# Design review: a nanobody against an Actinomycetes carrier domain-containing protein

Target, a carrier domain-containing protein from Actinomycetes: MTDTPSERPGADQIAAGVTAFLHERVKVTPDPEQDLFAAGLVSSMFAMELVVHLEREHDIVIAGPDLVLDNFRSVRRMTDLVLRLREEPVASGA

Starting nanobody: QLQLQESGPGLVKPSETLSLTCTVSGGSVSDRNAYNGWIRQPPGKGLEWIGDIRHDGSTNYNPSLENRVTISVDTSKNQFSLKLSSVTAADTAVYYCARVAEIPGTDSSKLVRGQGTLVTVSS

Structure prediction before any mutation:
Amino acid sequence: MTDTPSERPGADQIAAGVTAFLHERVKVTPDPEQDLFAAGLVSSMFAMELVVHLEREHDIVIAGPDLVLDNFRSVRRMTDLVLRLREEPVASGA
Amino acid sequence: QLQLQESGPGLVKPSETLSLTCTVSGGSVSDRNAYNGWIRQPPGKGLEWIGDIRHDGSTNYNPSLENRVTISVDTSKNQFSLKLSSVTAADTAVYYCARVAEIPGTDSSKLVRGQGTLVTVSS
């Protein structure tokens, strides 16, 4: 763990936040690699709730090619998505 | 390009039935590699999944709403619909139709959401 005074949340913190959201909303506490949609653990339509949650929590935009179910299939995948997107420019507002 | 468009009344009286329709363009509502459904966002709150319907007519509803929800498909118009009965002010929200469809040649599915339509429950 690096010692950085003003660091954004790291991978572990992002994963913990996603896990807490899943526990609150759908009462699951999955392992980071666990497929949320396999065997009906959660509805894959729930991915739309995950999109909005991640956008708001991490101030990112999830659109176009990133709007695919595979990006929300596990806590690990969502963590990787957030880490990647927070390094990209936000679409111009005005 | 696949698009979803919500339609229906923006104002519904308490105790009545909220009724919305989603028109699918650029794809088929009966595609066996996709399913369609409804989500909503009350003002200032997160999204809530309402339910979905597959090509064979089987449905999945949010347990907190299931006694009041009916989702159906009209293949002749390429539409699917939501009916939510006995509404109260707590049902005021932006309602979105949505679709999850397999991406050919991959293990992933594309997520599509409509623009949303505000439905206000008020006297």
């Amino acid at each position: 763990m690096t010692d950085t005074p003003s660091e954004r949340p790291g991978a572990d913190q992002i994963a913990a936040g996603v896990t807490a959201f899943l526990h609150e909303r759908v009462k699951v506490t999955p392992d980071p690699e666990q497929d949320l949609f396999a065997a009906g653990l959660v509805s894959s339509m729930f991915a739309m709730e995950l999109v909005v949650h991640l956008e708001r929590e991490h101030d990112i935009v999830i659109a176009g090619p990133d709007l695919v179910l595979d990006n929300f299939r596990s806590v690990r995948r969502m963590t990787d998505l957030v880490l990647r997107l927070r390094e990209e420019p936000v679409a111009s507002g005005a | 390009q696949l698009q979803l468009q919500e339609s229906g009344p923006g104002l519904v009286k308490p105790s009545e039935t909220l009724s919305l329709t989603c028109t699918v363009s650029g794809g088929s509502v009966s595609d066996r590699n996709a399913y369609n459904g409804w989500i909503r966002q009350p003002p200032g709150k997160g999204l809530e999944w309402i339910g979905d319907i597959r090509h064979d007519g089987s449905t999945n509803y949010n347990p907190s709403l299931e006694n009041r929800v009916t989702i159906s498909v009209d293949t002749s118009k390429n539409q699917f619909s939501l009916k939510l009965s006995s509404v109260t002010a707590a049902d005021t929200a932006v309602y979105y139709c949505a679709r999850v469809a397999e991406i050919p040649g991959t293990d992933s599915s594309k997520l599509v959401r409509g623009q949303g339509t505000l439905v206000t429950v008020s006297s």

The site was a largely helical face of the target, including Ser44, Met45, Met48 and Val52, alongside the stretch from Leu67 to Arg73. Numbering is sequential along each chain and follows no antibody scheme. Every structure, gain, loss and neutral result here was computed rather than measured.

Each trial modified the parent, the best design up to that point. The first parent, the starting nanobody, had no reliable binding pose.

## 1. Ala98Ile, Ser109Leu and Leu111Trp

The model estimated that Ala98Ile, Ser109Leu and Leu111Trp together diminished binding. All three added hydrophobic bulk to CDR3, the third binding loop. Neither parent nor variant could be placed reliably, so no contact explained the loss.

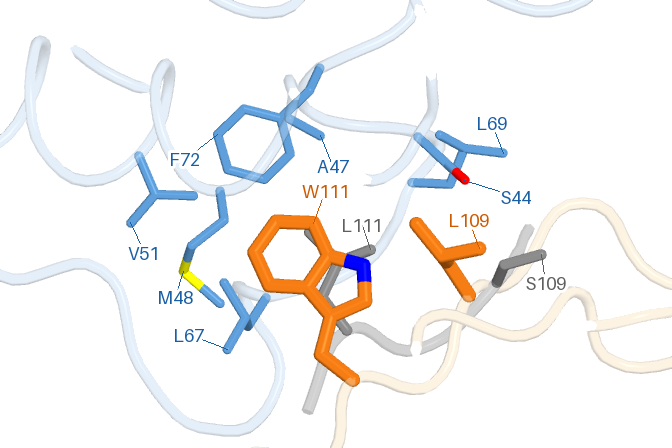
Leu111Trp and Ser109Leu near target Met48, Leu67, Leu69 and Phe72, with old side chains gray, new ones orange and target residues blue. Dashes in these pictures mark polar contacts in a single prediction; the text goes by what most predictions agree on, which may be fewer bonds.

## 2. Tyr35Leu

When Tyr35Leu was modeled, the complex was essentially unaffected. The smaller CDR1 side chain rested against target Met45, a reasonable nonpolar pairing, but it brought no clear advantage and was not kept.

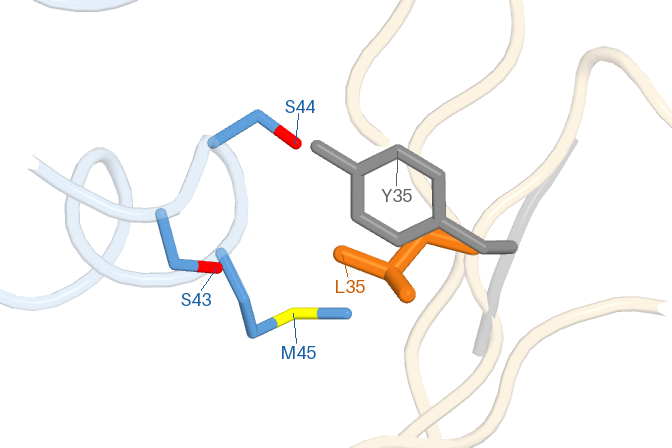
Tyr35Leu beside target Ser43, Ser44 and Met45.

## 3. Tyr35Arg, Arg99Tyr and Ser108Ala

Introducing Tyr35Arg, Arg99Tyr and Ser108Ala decreased predicted affinity. The swaps moved a positive charge from CDR3 to CDR1 and removed the hydroxyl at position 108. Without a trustworthy pose, the cause remained open.

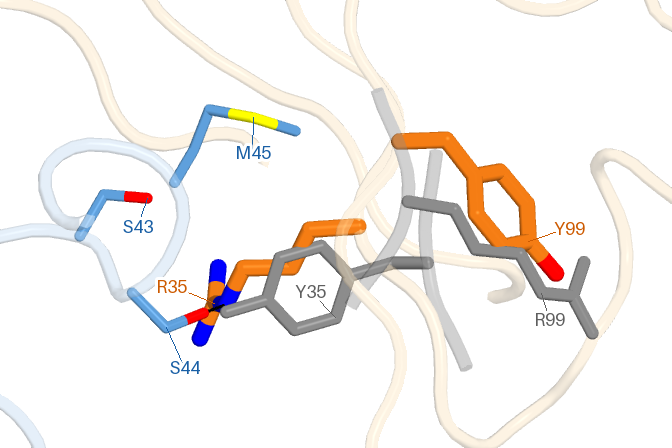
Tyr35Arg and Arg99Tyr with target Ser43, Ser44 and Met45.

## 4. Asp52Leu and Asp107Met

Asp52Leu with Asp107Met was predicted to be unfavorable for binding. Each replaced an acid with a hydrophobic side chain, in CDR2 and CDR3 respectively. The binder's placement was again too uncertain to interpret, and the starting design remained the parent.

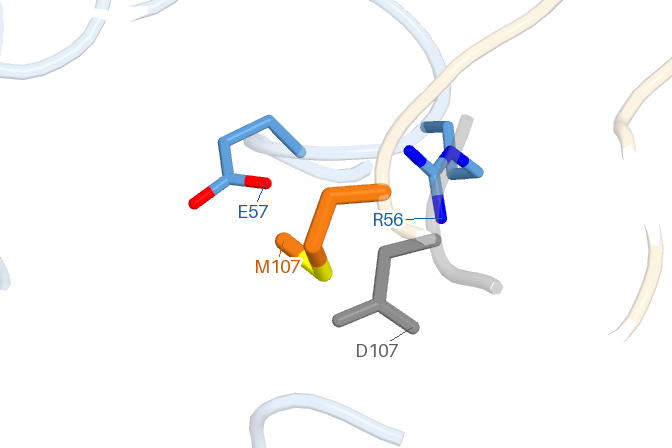
Asp107Met with target Arg56 and Glu57, the old binder superimposed on the new pose.

## 5. Ala98Val

With Ala98Val, predicted binding got far better. The nanobody now had a defined pose, with this CDR3 valine against target Met45 and Met48. Its two extra methyl groups probably filled space beside the flexible methionines that alanine left empty. This variant became the parent.

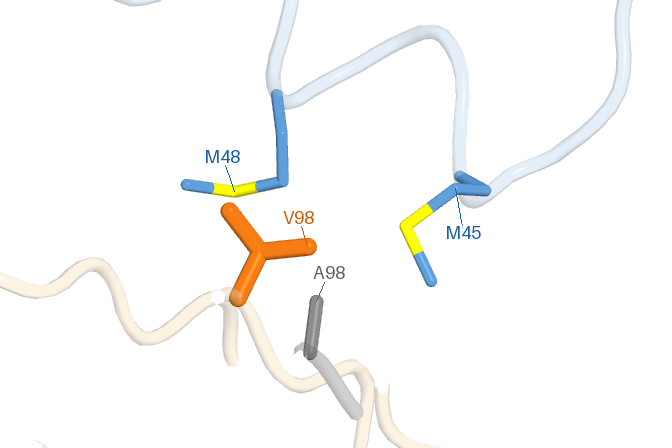
Ala98Val beside target Met45 and Met48.

## 6. Tyr35Ile, Ser108Asp and Val112Tyr

The computed outcome of Tyr35Ile, Ser108Asp and Val112Tyr was a large improvement in target engagement. Position 35 lost a hydrogen bond to target Ser44 but stayed against Met45, while position 112 still only grazed target Met48. In CDR3, Ser108 had hydrogen-bonded to the backbone of target Asp70; Asp108 bonded to the backbone at both Leu69 and Asp70 and packed against the latter.

That fuller contact may have outweighed the repulsion between the two aspartates, although no swap was isolated. All three were carried forward.

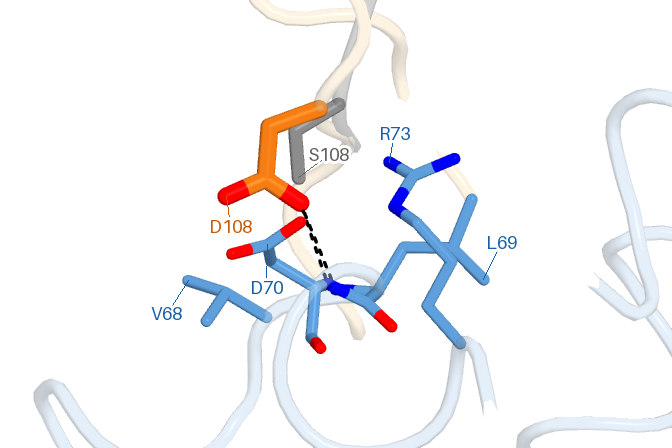
Ser108Asp with target Val68, Leu69, Asp70 and Arg73.

## 7. Ile35Val

The model estimated that Ile35Val did not appreciably change binding. Both branched side chains lay against target Met45, suggesting that isoleucine's extra carbon contributed little. The parent kept Ile35.

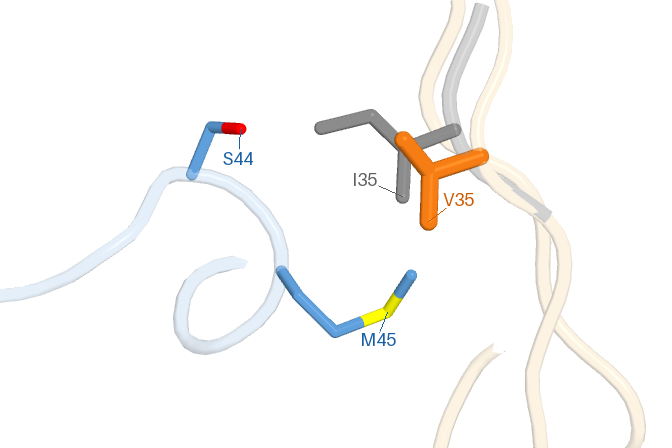
Ile35Val beside target Ser44 and Met45.

## 8. Asp52Leu

When Asp52Leu was modeled alone, the complex was strongly destabilized. Aspartate and leucine both contacted target Met45 from CDR2, so the contacts did not explain the loss. A nonpolar neighbor was evidently a poor guide to what this position needed.

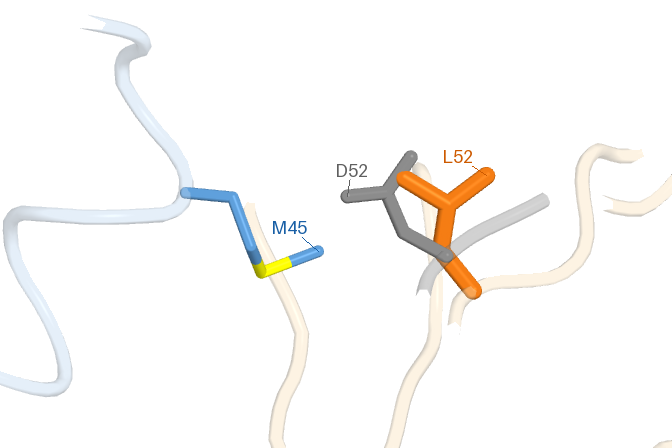
Asp52Leu beside target Met45.

## 9. Ile35Glu, Ser109Ala and Tyr112Val

Introducing Ile35Glu, Ser109Ala and Tyr112Val left predicted affinity about the same. Glu35 only brushed target Ser44 and Met45, binder Gln41 lost its packing against target Arg56, and position 112 stayed marginal. Ala109 preserved serine's packing and backbone hydrogen bond with target Leu69, a bond that needs no side-chain hydroxyl. The parent was retained.

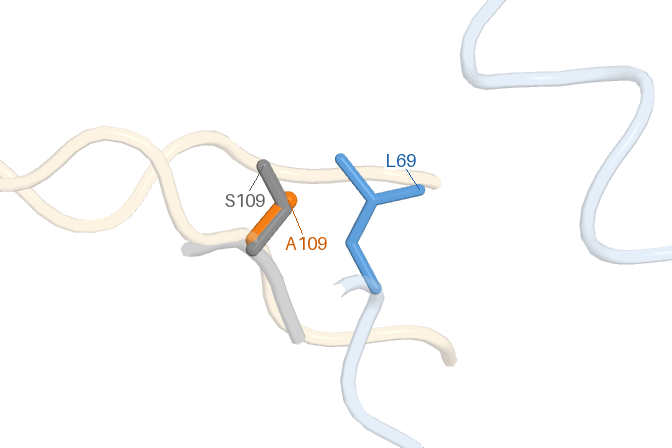
Ser109Ala beside target Leu69.

## 10. Val98Phe, Asp108Arg and Lys110Thr

Val98Phe, Asp108Arg and Lys110Thr were together computed to be highly unfavorable for binding. In the parent, these CDR3 positions had respectively engaged the target's Met45 and Met48, its Leu69 and Asp70, and its Gly64 backbone. The variant had no dependable pose. Crowding at 98 or 108 was plausible, but the effects could not be separated.

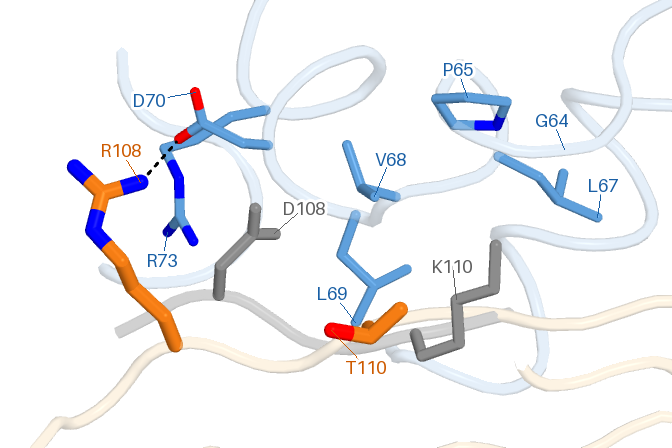
Asp108Arg and Lys110Thr with target Gly64, Val68, Leu69, Asp70 and Arg73.

## 11. Asp108His

With Asp108His, predicted binding got far worse. The swap removed a negative charge next to target Asp70, yet the pose became uncertain. The bulkier ring probably could not reproduce aspartate's hydrogen bonds to the target backbone, suggesting that fit mattered more here than charge.

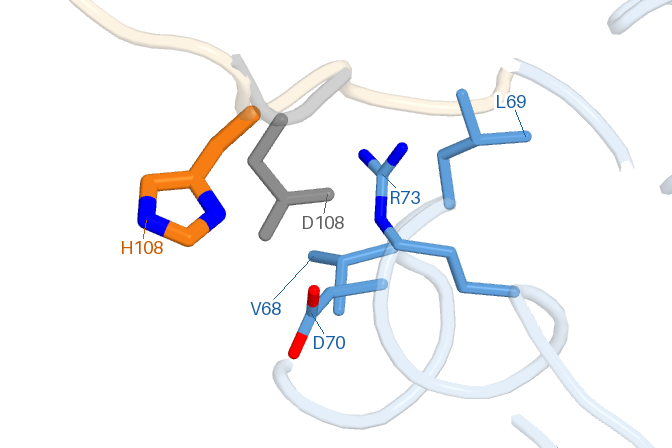
Asp108His with target Val68, Leu69, Asp70 and Arg73.

## 12. Val98Ala and Ser109Ala

The predicted outcome of Val98Ala with Ser109Ala was a loss of binding. Ala98 still reached target Met48, but both it and binder Asp52 lost contact with target Met45. Ala109 kept its interactions with target Leu69. Together with trial 5, this pointed to the shortened side chain at 98 as the likelier cause.

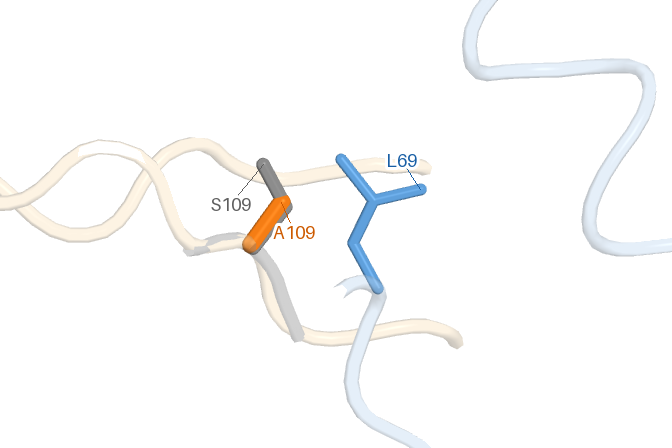
Ser109Ala with target Leu69.

## 13. Asp108Asn and Lys110Tyr

The model estimated that Asp108Asn with Lys110Tyr boosted binding. Asn108 kept the hydrogen bonds to the target backbone and replaced the like-charge pairing with a hydrogen bond to target Asp70. Asparagine is about the size of aspartate, but its neutral amide can donate to an acid.

Position 110 traded a hydrogen bond to the backbone of target Gly64 for packing against target Val68. Either swap could have supplied the gain, and both entered the new parent.

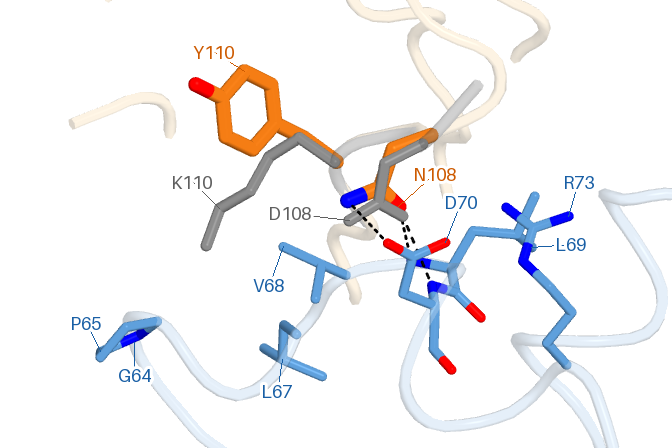
Asp108Asn and Lys110Tyr with target Gly64, Val68, Leu69 and Asp70.

## 14. Val100Tyr and Tyr110Met

When Val100Tyr and Tyr110Met were modeled, the complex was greatly destabilized. Val100 in CDR3 had nestled against target Ser44, Met45 and Met48. Tyrosine hydrogen-bonded to that serine and reached target Leu69, but left both methionines. Since Met110 still met target Val68, the lost methionine packing seemed the more likely cause.

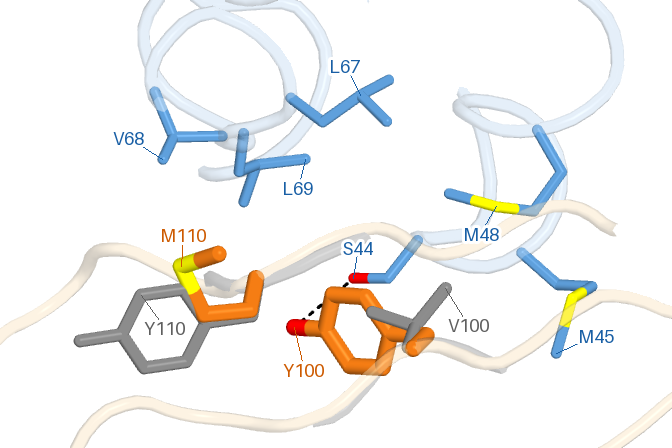
Val100Tyr and Tyr110Met with target Ser44, Met45, Met48, Val68 and Leu69.

## 15. Val98Tyr, Val100Ile and Asn108Tyr

Introducing Val98Tyr, Val100Ile and Asn108Tyr sharply decreased predicted affinity. The swaps enlarged both valines facing the target's methionines and the asparagine bonded to its Asp70, and no credible pose remained. Excess bulk was a reasonable inference, though it could not be assigned to one position.

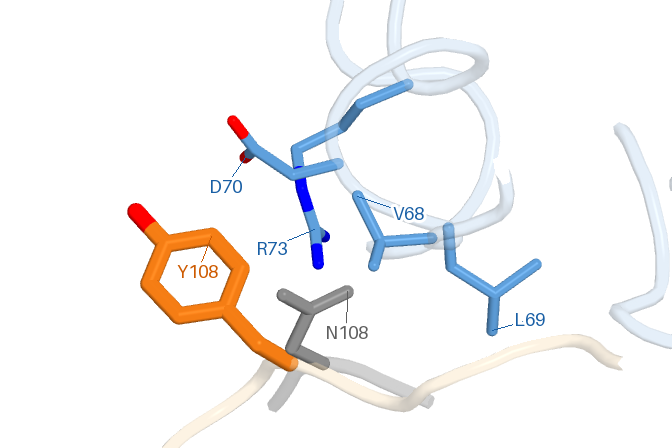
Asn108Tyr with target Val68, Leu69, Asp70 and Arg73.

## 16. Gly37Phe

Gly37Phe was predicted to be unfavorable for binding. The CDR1 glycine had scarcely reached target Met45, whereas phenylalanine pressed against it, as binder Trp49 now did. Binder Arg113 also gained a hydrogen bond to the backbone of target Ile62.

However, binder Ile35 and Val98 lost their packing against target Met45, as did binder Gln41 against target Arg56. The ring appeared to displace better contacts than it created.

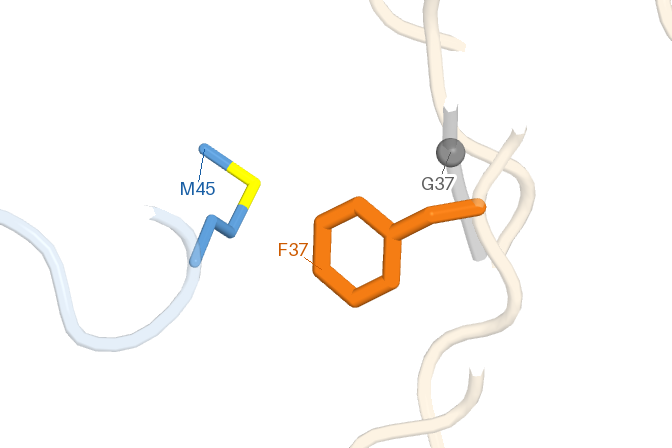
Gly37Phe beside target Met45.

## 17. Leu111Tyr and Tyr112Phe

With Leu111Tyr and Tyr112Phe, predicted binding got worse. Leu111 in CDR3 had sat among target Ala47, Met48, Leu67, Val68, Leu69 and Phe72. Tyrosine kept the backbone hydrogen bond with target Leu67 and added one to the backbone of target Ser44, but lost Phe72. Binder Val100 also came away from target Met48.

Position 112 remained peripheral, so the likelier problem was a long, polar-tipped ring in a hydrophobic pocket suited to leucine. Neither swap was kept.

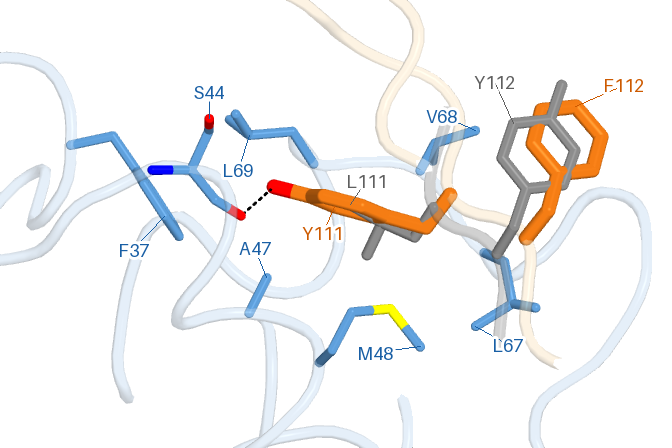
Leu111Tyr and Tyr112Phe with target Ser44, Ala47, Met48, Leu67 and Leu69.

## The best design and what the target favors

The best design came from trial 13: QLQLQESGPGLVKPSETLSLTCTVSGGSVSDRNAINGWIRQPPGKGLEWIGDIRHDGSTNYNPSLENRVTISVDTSKNQFSLKLSSVTAADTAVYYCVRVAEIPGTDNSYLYRGQGTLVTVSS

It carried Tyr35Ile, Ala98Val, Ser108Asn, Lys110Tyr and Val112Tyr. Its interface was confidently modeled, and its predicted binding was far better than the starting design's.

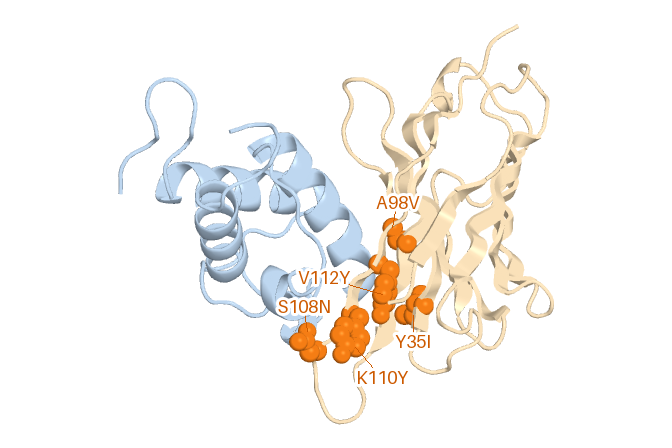
The final complex, with the target pale blue, the binder pale orange and side chains that differ from the start as orange spheres.

The predictions favored compact hydrophobic side chains around target Met45 and Met48: valine at binder positions 98 and 100, and leucine at 111 reaching toward target Phe72. Of these, only position 98 was tested alone. Along the neighboring stretch, binder positions 109 and 111 paired backbone to backbone with target Leu69 and Leu67. The favored combination there was a short hydrogen-bonding asparagine at 108, facing target Asp70, and tyrosine at 110 against target Val68.

Salt bridges from binder Asp107 to target Arg73 and from binder Arg113 to target Glu55 extended the modeled interface, as did framework Ile39, Gln41, Leu47 and Tyr96, though their individual worth went untested. Binder positions 35 and 112 appeared tolerant, and 109 seemed to accept serine or alanine.

The predictions argued for keeping Asp52 over leucine and for avoiding large side chains at 37, 98, 100, 108 and 111. Every variant that put an aromatic ring at one of those five positions fared worse than its parent, even when it made new contacts.